Designing a nanobody against methylmalonyl-CoA mutase

This site on methylmalonyl-CoA mutase mixes acidic side chains, exposed backbone and hydrophobic patches. A binder has to cover that surface while repaying each polar group for the water it loses. The structures and binding effects here all come from computation, not measurement.

Target sequence: MSEDSTRNVRCLVAKVGLDGHDRGAHVITRAFRDAGFEVIYSGLHKAPDEIVQAAVQEDVDVLGISILSGAHNTLVPKIIEGLAEYDAAEDTLVIVGGIIPDEDRADLEAAGVDAIFGPGTPMADTISFIESNAPHRD

Starting nanobody: QVQLVESGGGLVQPGGSLRLSCAASGFTFSNYWMNWYRQVPGQGLEWVTSISNGGFTEYADSVKGRFTVSRDNPKSTVSLQMNSLKPEDTGVYYCMAKEARPRGPLHWGQGTQVTVSS

Computed backbone of the complex, before any changes:
């Protein structure tokens, strides 16, 4: 598979909220790259509109949002709303990973998150979900 | 006319078992993530377990090792085997279906009551 195999899934890995450590995001980024995805890492402490702009400008297929604190209740819905404002919500698979309270999951689902993966989820399962559900680039 | 119908709830003593079932119709079942939520008395709705369209499962910490979710795509059903039941498992259990892609509305069943009491 020559240069045509380079049309792989393009992912933006984002850290939001007050998470000052990026070690988990680098582990995710490396695992996704090893799986053959093109991966862009947004950096630390990005606001929702910055993440949305990056996702739209890079035309990503997947937005992976990594959350360690309680920021998900505010920031994730803002990101999804922002994608919709650019007509990108239907073309972007939105995945939330991290510690999400059980009572908050229904609201995130209703906001349009495609998958929520808790901290115990094997990376292979996240990768398999992306392979099965990301937009195909023909 | 999407429909989700839960069944199998009832009264059981602590340490007992129940098996819930959710019968689905009106959509292509194999394309959907299936979920169980519960409404605990005096508390909000909380997530219990999910099973993806590909069969990947995830469980809330409070039920890991005691509950097992499964799906039967030919029969369009999802089941929840609940073992070692505790009084804190008491609540109304709801089945929820979410299409993996494209994004669409969430579909909820009517709920089935589970009561764990001595």
């Amino acid at each position: 598979m020559s240069e045509d195999s380079t049309r792989n899934v393009r992912c933006l890995v984002a850290k939001v909220g007050l998470d000052g450590h990026d070690r988990g995001a680098h582990v995710i980024t490396r695992a996704f790259r090893d799986a053959g995805f093109e991966v862009i890492y947004s950096g630390l402490h990005k606001a929702p509109d910055e993440i949305v702009q990056a996702a739209v400008q890079e035309d990503v297929d997947v937005l992976g949002i990594s959350i360690l604190s309680g920021a998900h209740n505010t920031l994730v819905p803002k990101i999804i709303e922002g994608l919709a404002e650019y007509d990108a919500a239907e073309d972007t698979l939105v995945i939330v990973g991290g510690i999400i309270p059980d009572e908050d999951r229904a609201d995130l689902e209703a906001a349009g998150v495609d998958a929520i993966f808790g901290p115990g989820t094997p990376m292979a399962d996240t990768i398999s979900f992306i392979e099965s559900n990301a937009p195909h680039r023909d | 006319q999407v429909q989700l119908v839960e069944s199998g709830g009832g009264l059981v003593q602590p340490g007992g078992s129940l098996r819930l079932s959710c019968a689905a119709s009106g959509f292509t079942f194999s394309n959907y993530w299936m979920n169980w939520y519960r409404q605990v008395p005096g508390q909000g709705l909380e997530w219990v377990t999910s099973i993806s369209n590909g069969g990947f499962t995830e469980y809330a910490d409070s039920v890991k090792g005691r509950f097992t979710v499964s799906r039967d795509n030919p029969k369009s059903t999802v089941s929840l085997q609940m073992n070692s039941l505790k009084p804190e498992d008491t609540g109304v259990y709801y089945c929820m279906a979410k299409e993996a892609r494209p994004r669409g509305p969430l579909h909820w069943g009517q709920g089935t009551q589970v009561t764990v009491s001595s």

Numbering is sequential along each chain, with no antibody scheme applied. Changes are always in the binder, and each candidate is compared with its parent, the best design so far.

1. Does K to H at position 98, with L to N at 106, tighten or loosen predicted binding? Result: It loosens greatly, and no reliable pose emerges. In the parent's CDR3, K98 forms a salt bridge with target E109 and hydrogen-bonds to the backbone of target V113 and D114, while L106 rests against E109. Shorter, mostly neutral histidine probably cannot replace lysine, though either change could be responsible.

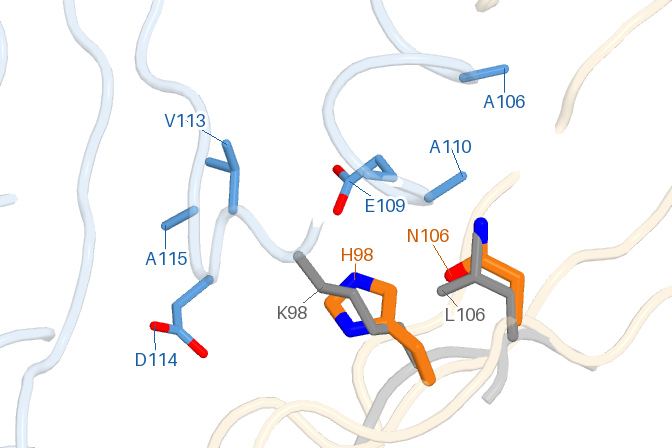
K to H at 98 and L to N at 106, overlaid on the parent's pose near target E109 and D114, with old side chains gray, new ones orange and target residues blue. Only one of the repeated predictions is pictured each time, with dashes for its possible hydrogen bonds; the discussion ignores those that don't recur across predictions.

2. Assess whether F to G at position 56, with A to L at 100, damages binding. Result: It doesn't; predicted binding is stable, and the parent stays. In CDR2, glycine gives up the ring's packing on target T121 and D125. In CDR3, leucine packs against target D114, F129 and N133, where alanine hardly makes contact. Gain and loss may cancel.

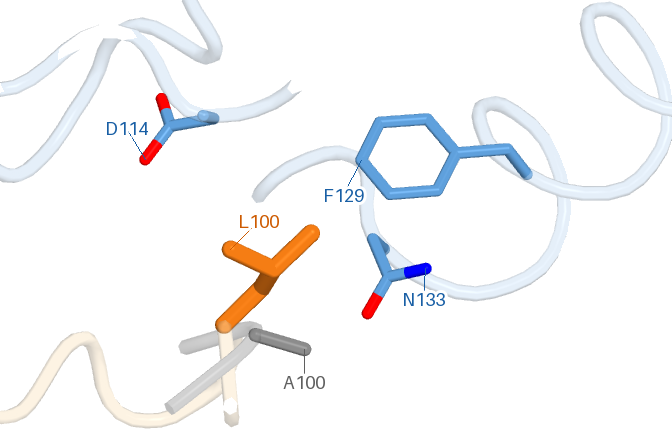
A to L at 100, beside target D114, F129 and N133.

3. Would F to Y at position 56, with R to G at 103, bind better or worse? Result: Far worse in the prediction, with no dependable pose. The parent's R103 pairs with target D114 and hydrogen-bonds to the backbone of target A89, T92 and G112. Glycine loses that side chain and may loosen CDR3, although the tyrosine could also contribute.

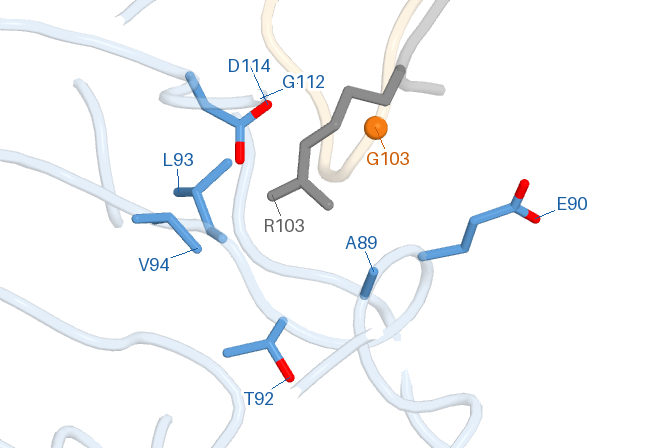
R to G at 103, near target A89, T92, G112 and D114.

4. True or false: F to L at position 56, with R to D at 101, boosts affinity. Result: False; predicted affinity drops sharply, and the pose is uncertain. The parent's R101 bonds to the backbone of target E90 and lies against target L93. Aspartate plausibly meets repulsion in this acidic region, but the smaller side chain at 56 is not tested separately.

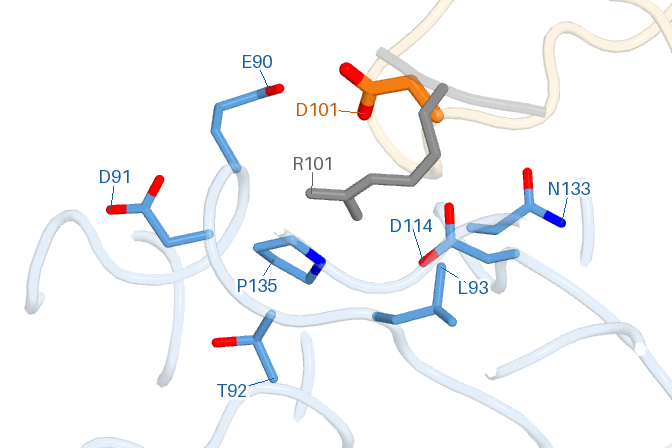
R to D at 101, overlaid on the parent's pose near target E90, D91 and L93.

5. Would G to D at position 54, with R to G at 103, hurt the binder's grip? Result: Yes, the modelled grip weakens greatly, leaving no settled pose. G54 in CDR2 has no steady contact to lose. Glycine at 103 now appears in two heavy losses, which casts suspicion on it without clearing the added negative charge.

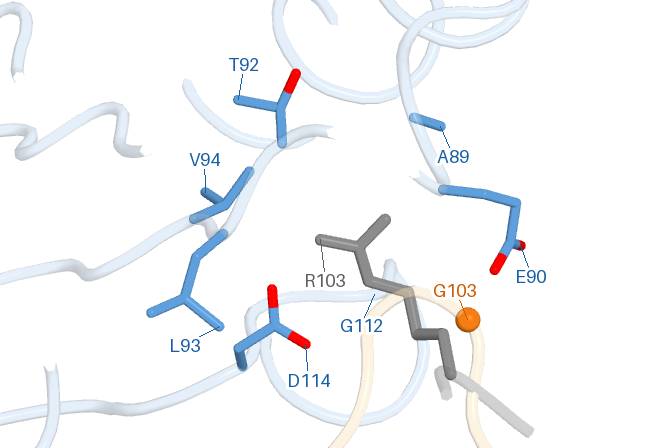
R to G at 103, overlaid on the parent's pose near target A89, G112 and D114.

6. What is the net effect of K to L at position 98 with R to K at 103? Result: A large predicted loss, without a trustworthy pose. Leucine cannot supply the salt bridge to target E109 or the side-chain hydrogen bonds. Lysine keeps the charge at 103 but has fewer hydrogen-bond donors. Either could matter.

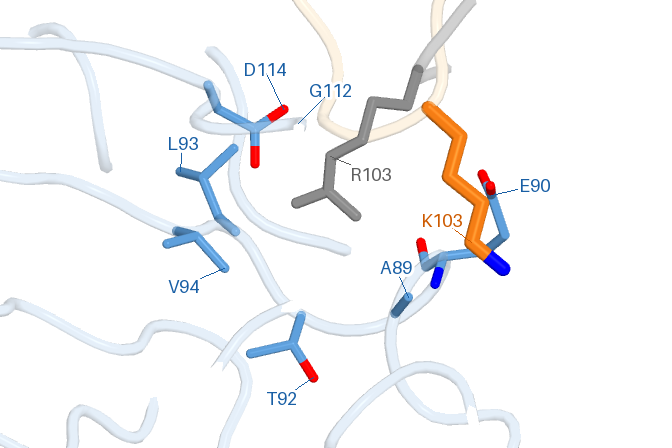
R to K at 103, overlaid on the parent's pose near target T92, G112 and D114.

7. Does F to Y at position 56, with R to Y at 103, bind more tightly or more loosely? Result: Much more loosely, as computed, and the binder cannot be placed with confidence. A rigid ring may fit poorly against the target backbone that R103 contacts. Tyrosine at 56 is also shared with candidate 3, so the cause remains open.

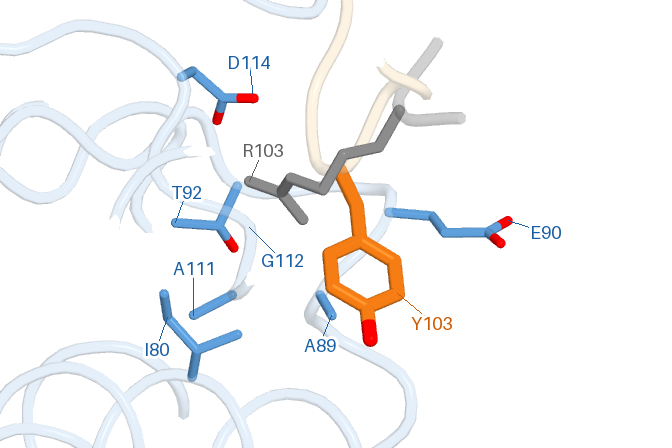
R to Y at 103, near target A89, G112 and D114.

8. Assess whether Y to I at position 32, with G to N at 54, damages binding. Result: It doesn't; predicted binding improves, and this becomes the parent. N54 packs against and hydrogen-bonds to target D125, which F56 stops touching. A neutral amide suits a carboxylate, so it is the likelier contributor. Position 32 in CDR1 has no steady contact before or after, but could act indirectly.

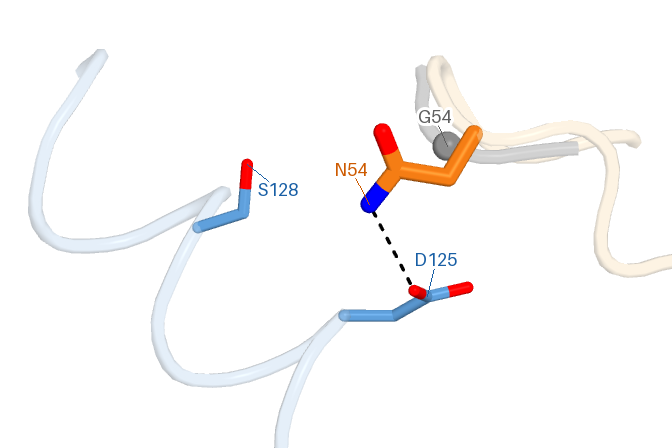
G to N at 54 near target D125 and S128, with the old binder overlaid on the new pose.

9. Would P to Y at position 102, with G to R at 104, bind better or worse? Result: Worse than the parent, by prediction. Binder P102 nestles against target E90 through L93 and P135, while G104 only grazes target D114. Neither replacement makes steady contact, suggesting that compact residues suit this stretch of CDR3.

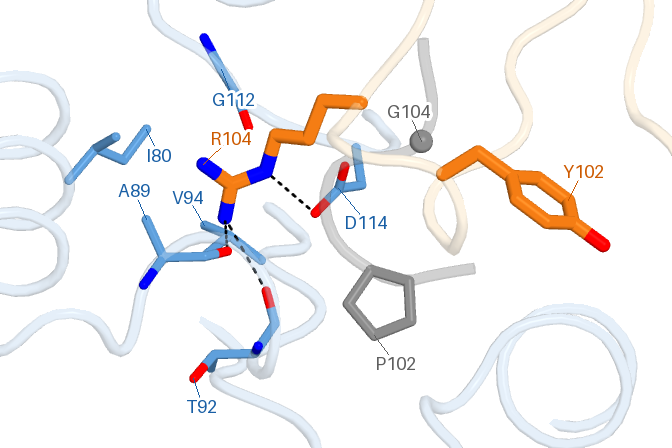
P to Y at 102 and G to R at 104 near target A89, T92 and D114, with the old binder overlaid on the new pose.

10. True or false: F to T at position 56, with L to M at 106, boosts affinity. Result: False; computed affinity goes down. F56 now covers target G120, T121 and P122. Threonine keeps only P122, and its new hydrogen bond to target D125 apparently does not compensate. Methionine, like leucine, packs on target E109, but binder K98 loses its bond to target V113.

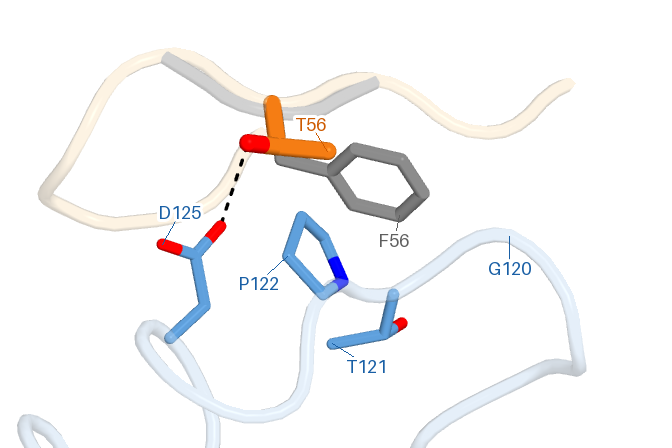
F to T at 56, beside target G120, T121, P122 and D125.

11. Would K to R at position 98, with R to N at 103, hurt the grip? Result: No, the predicted grip improves, and both changes carry forward. In this parent, K98 pairs with target D114 and bonds to the backbone of target V113. R98 instead pairs with target E109 and bonds to the backbone of both E109 and V113, plausibly because its branched tip serves several acceptors. N103 keeps the packing on target A89 and its own backbone's bond to D114, and adds packing on target E90. The credit cannot be divided.

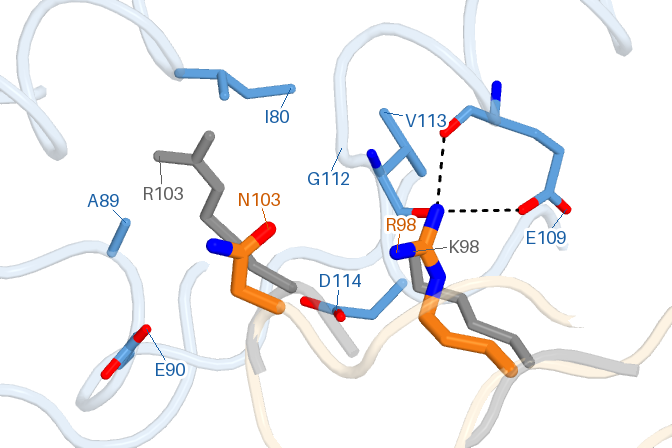
K to R at 98 and R to N at 103, near target A89, E90, E109 and V113.

12. What is the net effect of R to T at position 98 with N to G at 103? Result: A heavy computed loss, with no reliable pose. Threonine is short and uncharged, so it cannot form the salt bridge to target E109. Glycine removes the side chain lying against target A89 and E90.

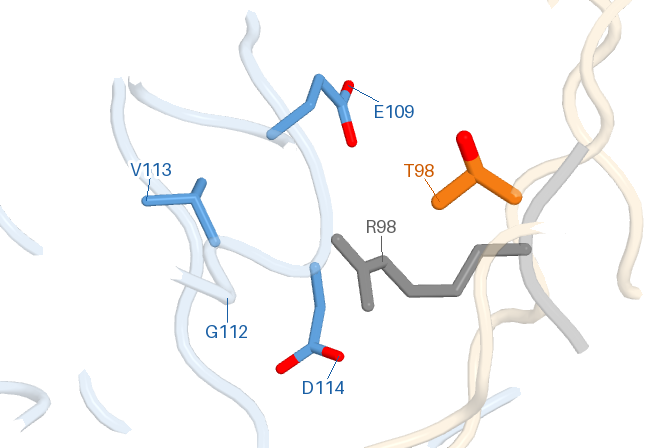
R to T at 98, overlaid on the parent's pose near target E109, V113 and D114.

13. Does F to Q at position 56, with E to Q at 58, tighten or loosen binding? Result: It loosens in the model. Q56 leaves target G120 through P122 for D125. In CDR2, E58 forms a salt bridge with target R105, which Q58 reduces to a hydrogen bond. An extra bond to the backbone of target I116 seems not to repay these losses.

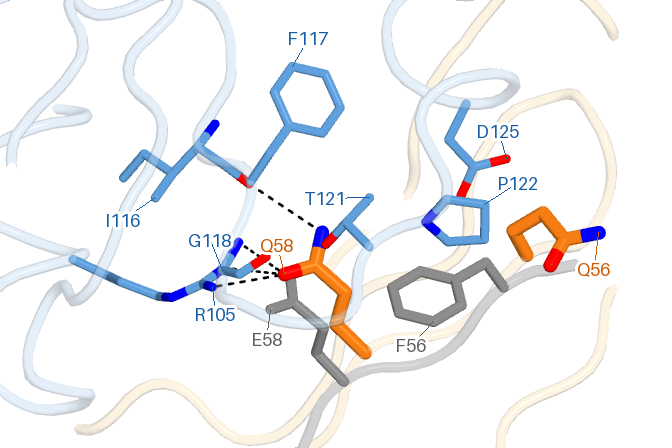
F to Q at 56 and E to Q at 58, near target R105, I116, P122 and D125.

14. Assess whether N to H at position 31, with R to L at 98, damages binding. Result: It does; predicted binding suffers badly, and no firm pose is found. In CDR1, N31 packs on target S132 and bonds through its backbone to target N133. Histidine may disturb this, but leucine is the stronger suspect, since it would leave target E109 without its charged partner.

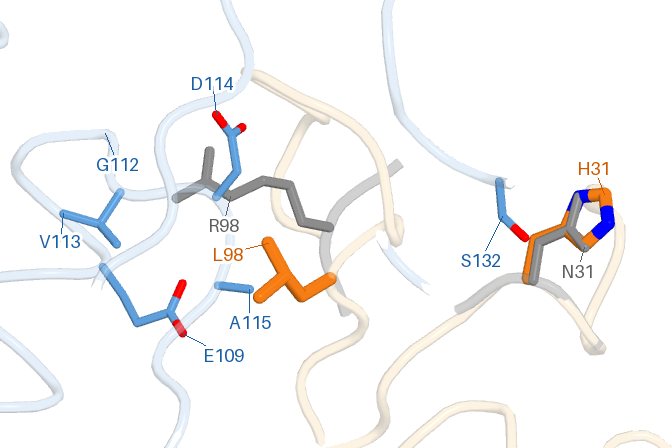
N to H at 31 and R to L at 98, overlaid on the parent's pose near target E109, D114 and S132.

15. Would F to G at position 56, with P to Y at 102, bind better or worse? Result: Far worse, as modelled. G56 bonds through its backbone to target D125 but uncovers G120 through P122. Y102 leaves the proline's niche for target I80 and A89, and binder N103 loses its packing. The new contacts appear not to replace the original fit.

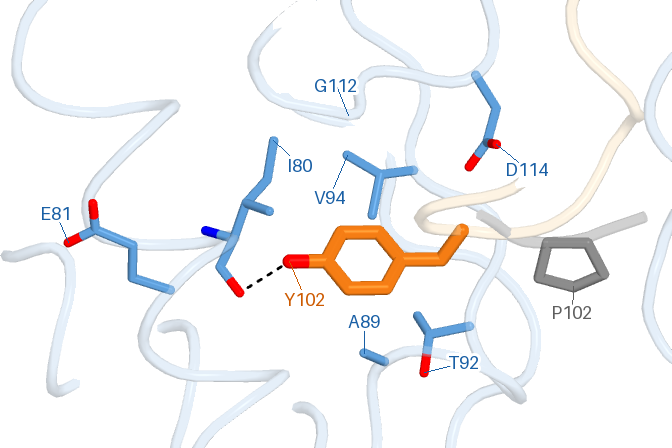
P to Y at 102, near target I80, A89 and D114.

16. True or false: N to S at position 31, with R to K at 98, boosts affinity. Result: False; expected affinity falls. Serine only brushes target S132 and N133. Lysine pairs with both target E109 and D114 but loses the bond to the E109 backbone, and binder P102 and N103 each lose some packing. Keeping the charge does not ensure the same fit, though serine may share the blame.

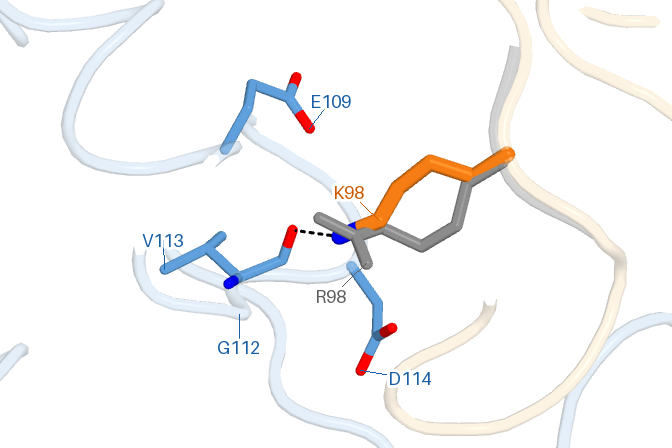
R to K at 98, beside target E109, V113 and D114.

17. Would R to Q at position 98, with G to R at 104, hurt the grip? Result: Yes, the predicted grip is far weaker and the pose unresolved. Glutamine can donate hydrogen bonds but cannot form a salt bridge with target E109. Arginine at 104 evidently does not compensate, and may crowd the loop.

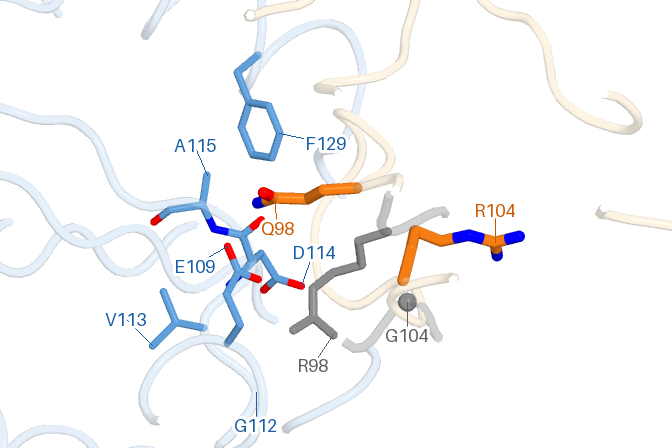
R to Q at 98 and G to R at 104, overlaid on the parent's pose near target E109 and D114.

The best design is candidate 11, carrying Y to I at position 32, G to N at 54, K to R at 98 and R to N at 103. It is predicted to bind far better than the start, with a confidently modelled interface.

Final sequence: QVQLVESGGGLVQPGGSLRLSCAASGFTFSNIWMNWYRQVPGQGLEWVTSISNNGFTEYADSVKGRFTVSRDNPKSTVSLQMNSLKPEDTGVYYCMAREARPNGPLHWGQGTQVTVSS

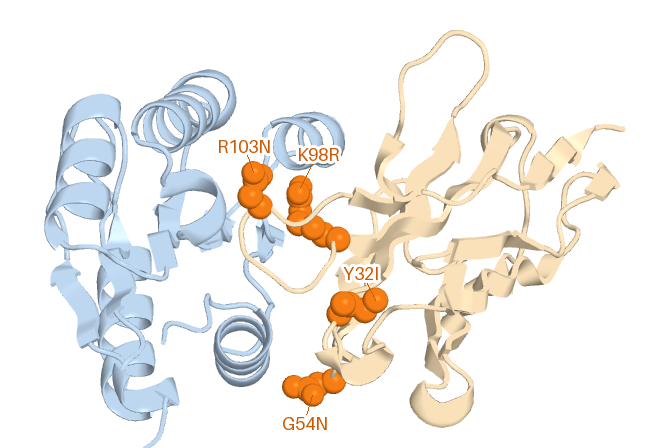
The final complex, with the target pale blue, the binder pale orange and changed side chains as orange spheres.

The predictions favor a long, positive side chain at binder position 98, preferably arginine, facing target E109 and the neighboring backbone. They favor compact proline at 102 against target E90 through L93, phenylalanine at 56 over target G120 through P122, and glutamate at 58 opposite target R105. Asparagine suits 31 and, alongside R98, 103. It is also favored at 54, although its bond to target D125 does not persist in the final model, where binder S52 supplies one. Binder W33 on target F117 and F129, and framework Y37 and W47 on target A106, D102 and R105, provide aromatic packing that no candidate changes.

The predictions disfavor neutral residues at 98, aspartate at 101, tyrosine at 102, glycine at 103 and arginine at 104. Because every change comes in a pair, these preferences are inferred, and the case is strongest at 98, where the pattern recurs with several different partners.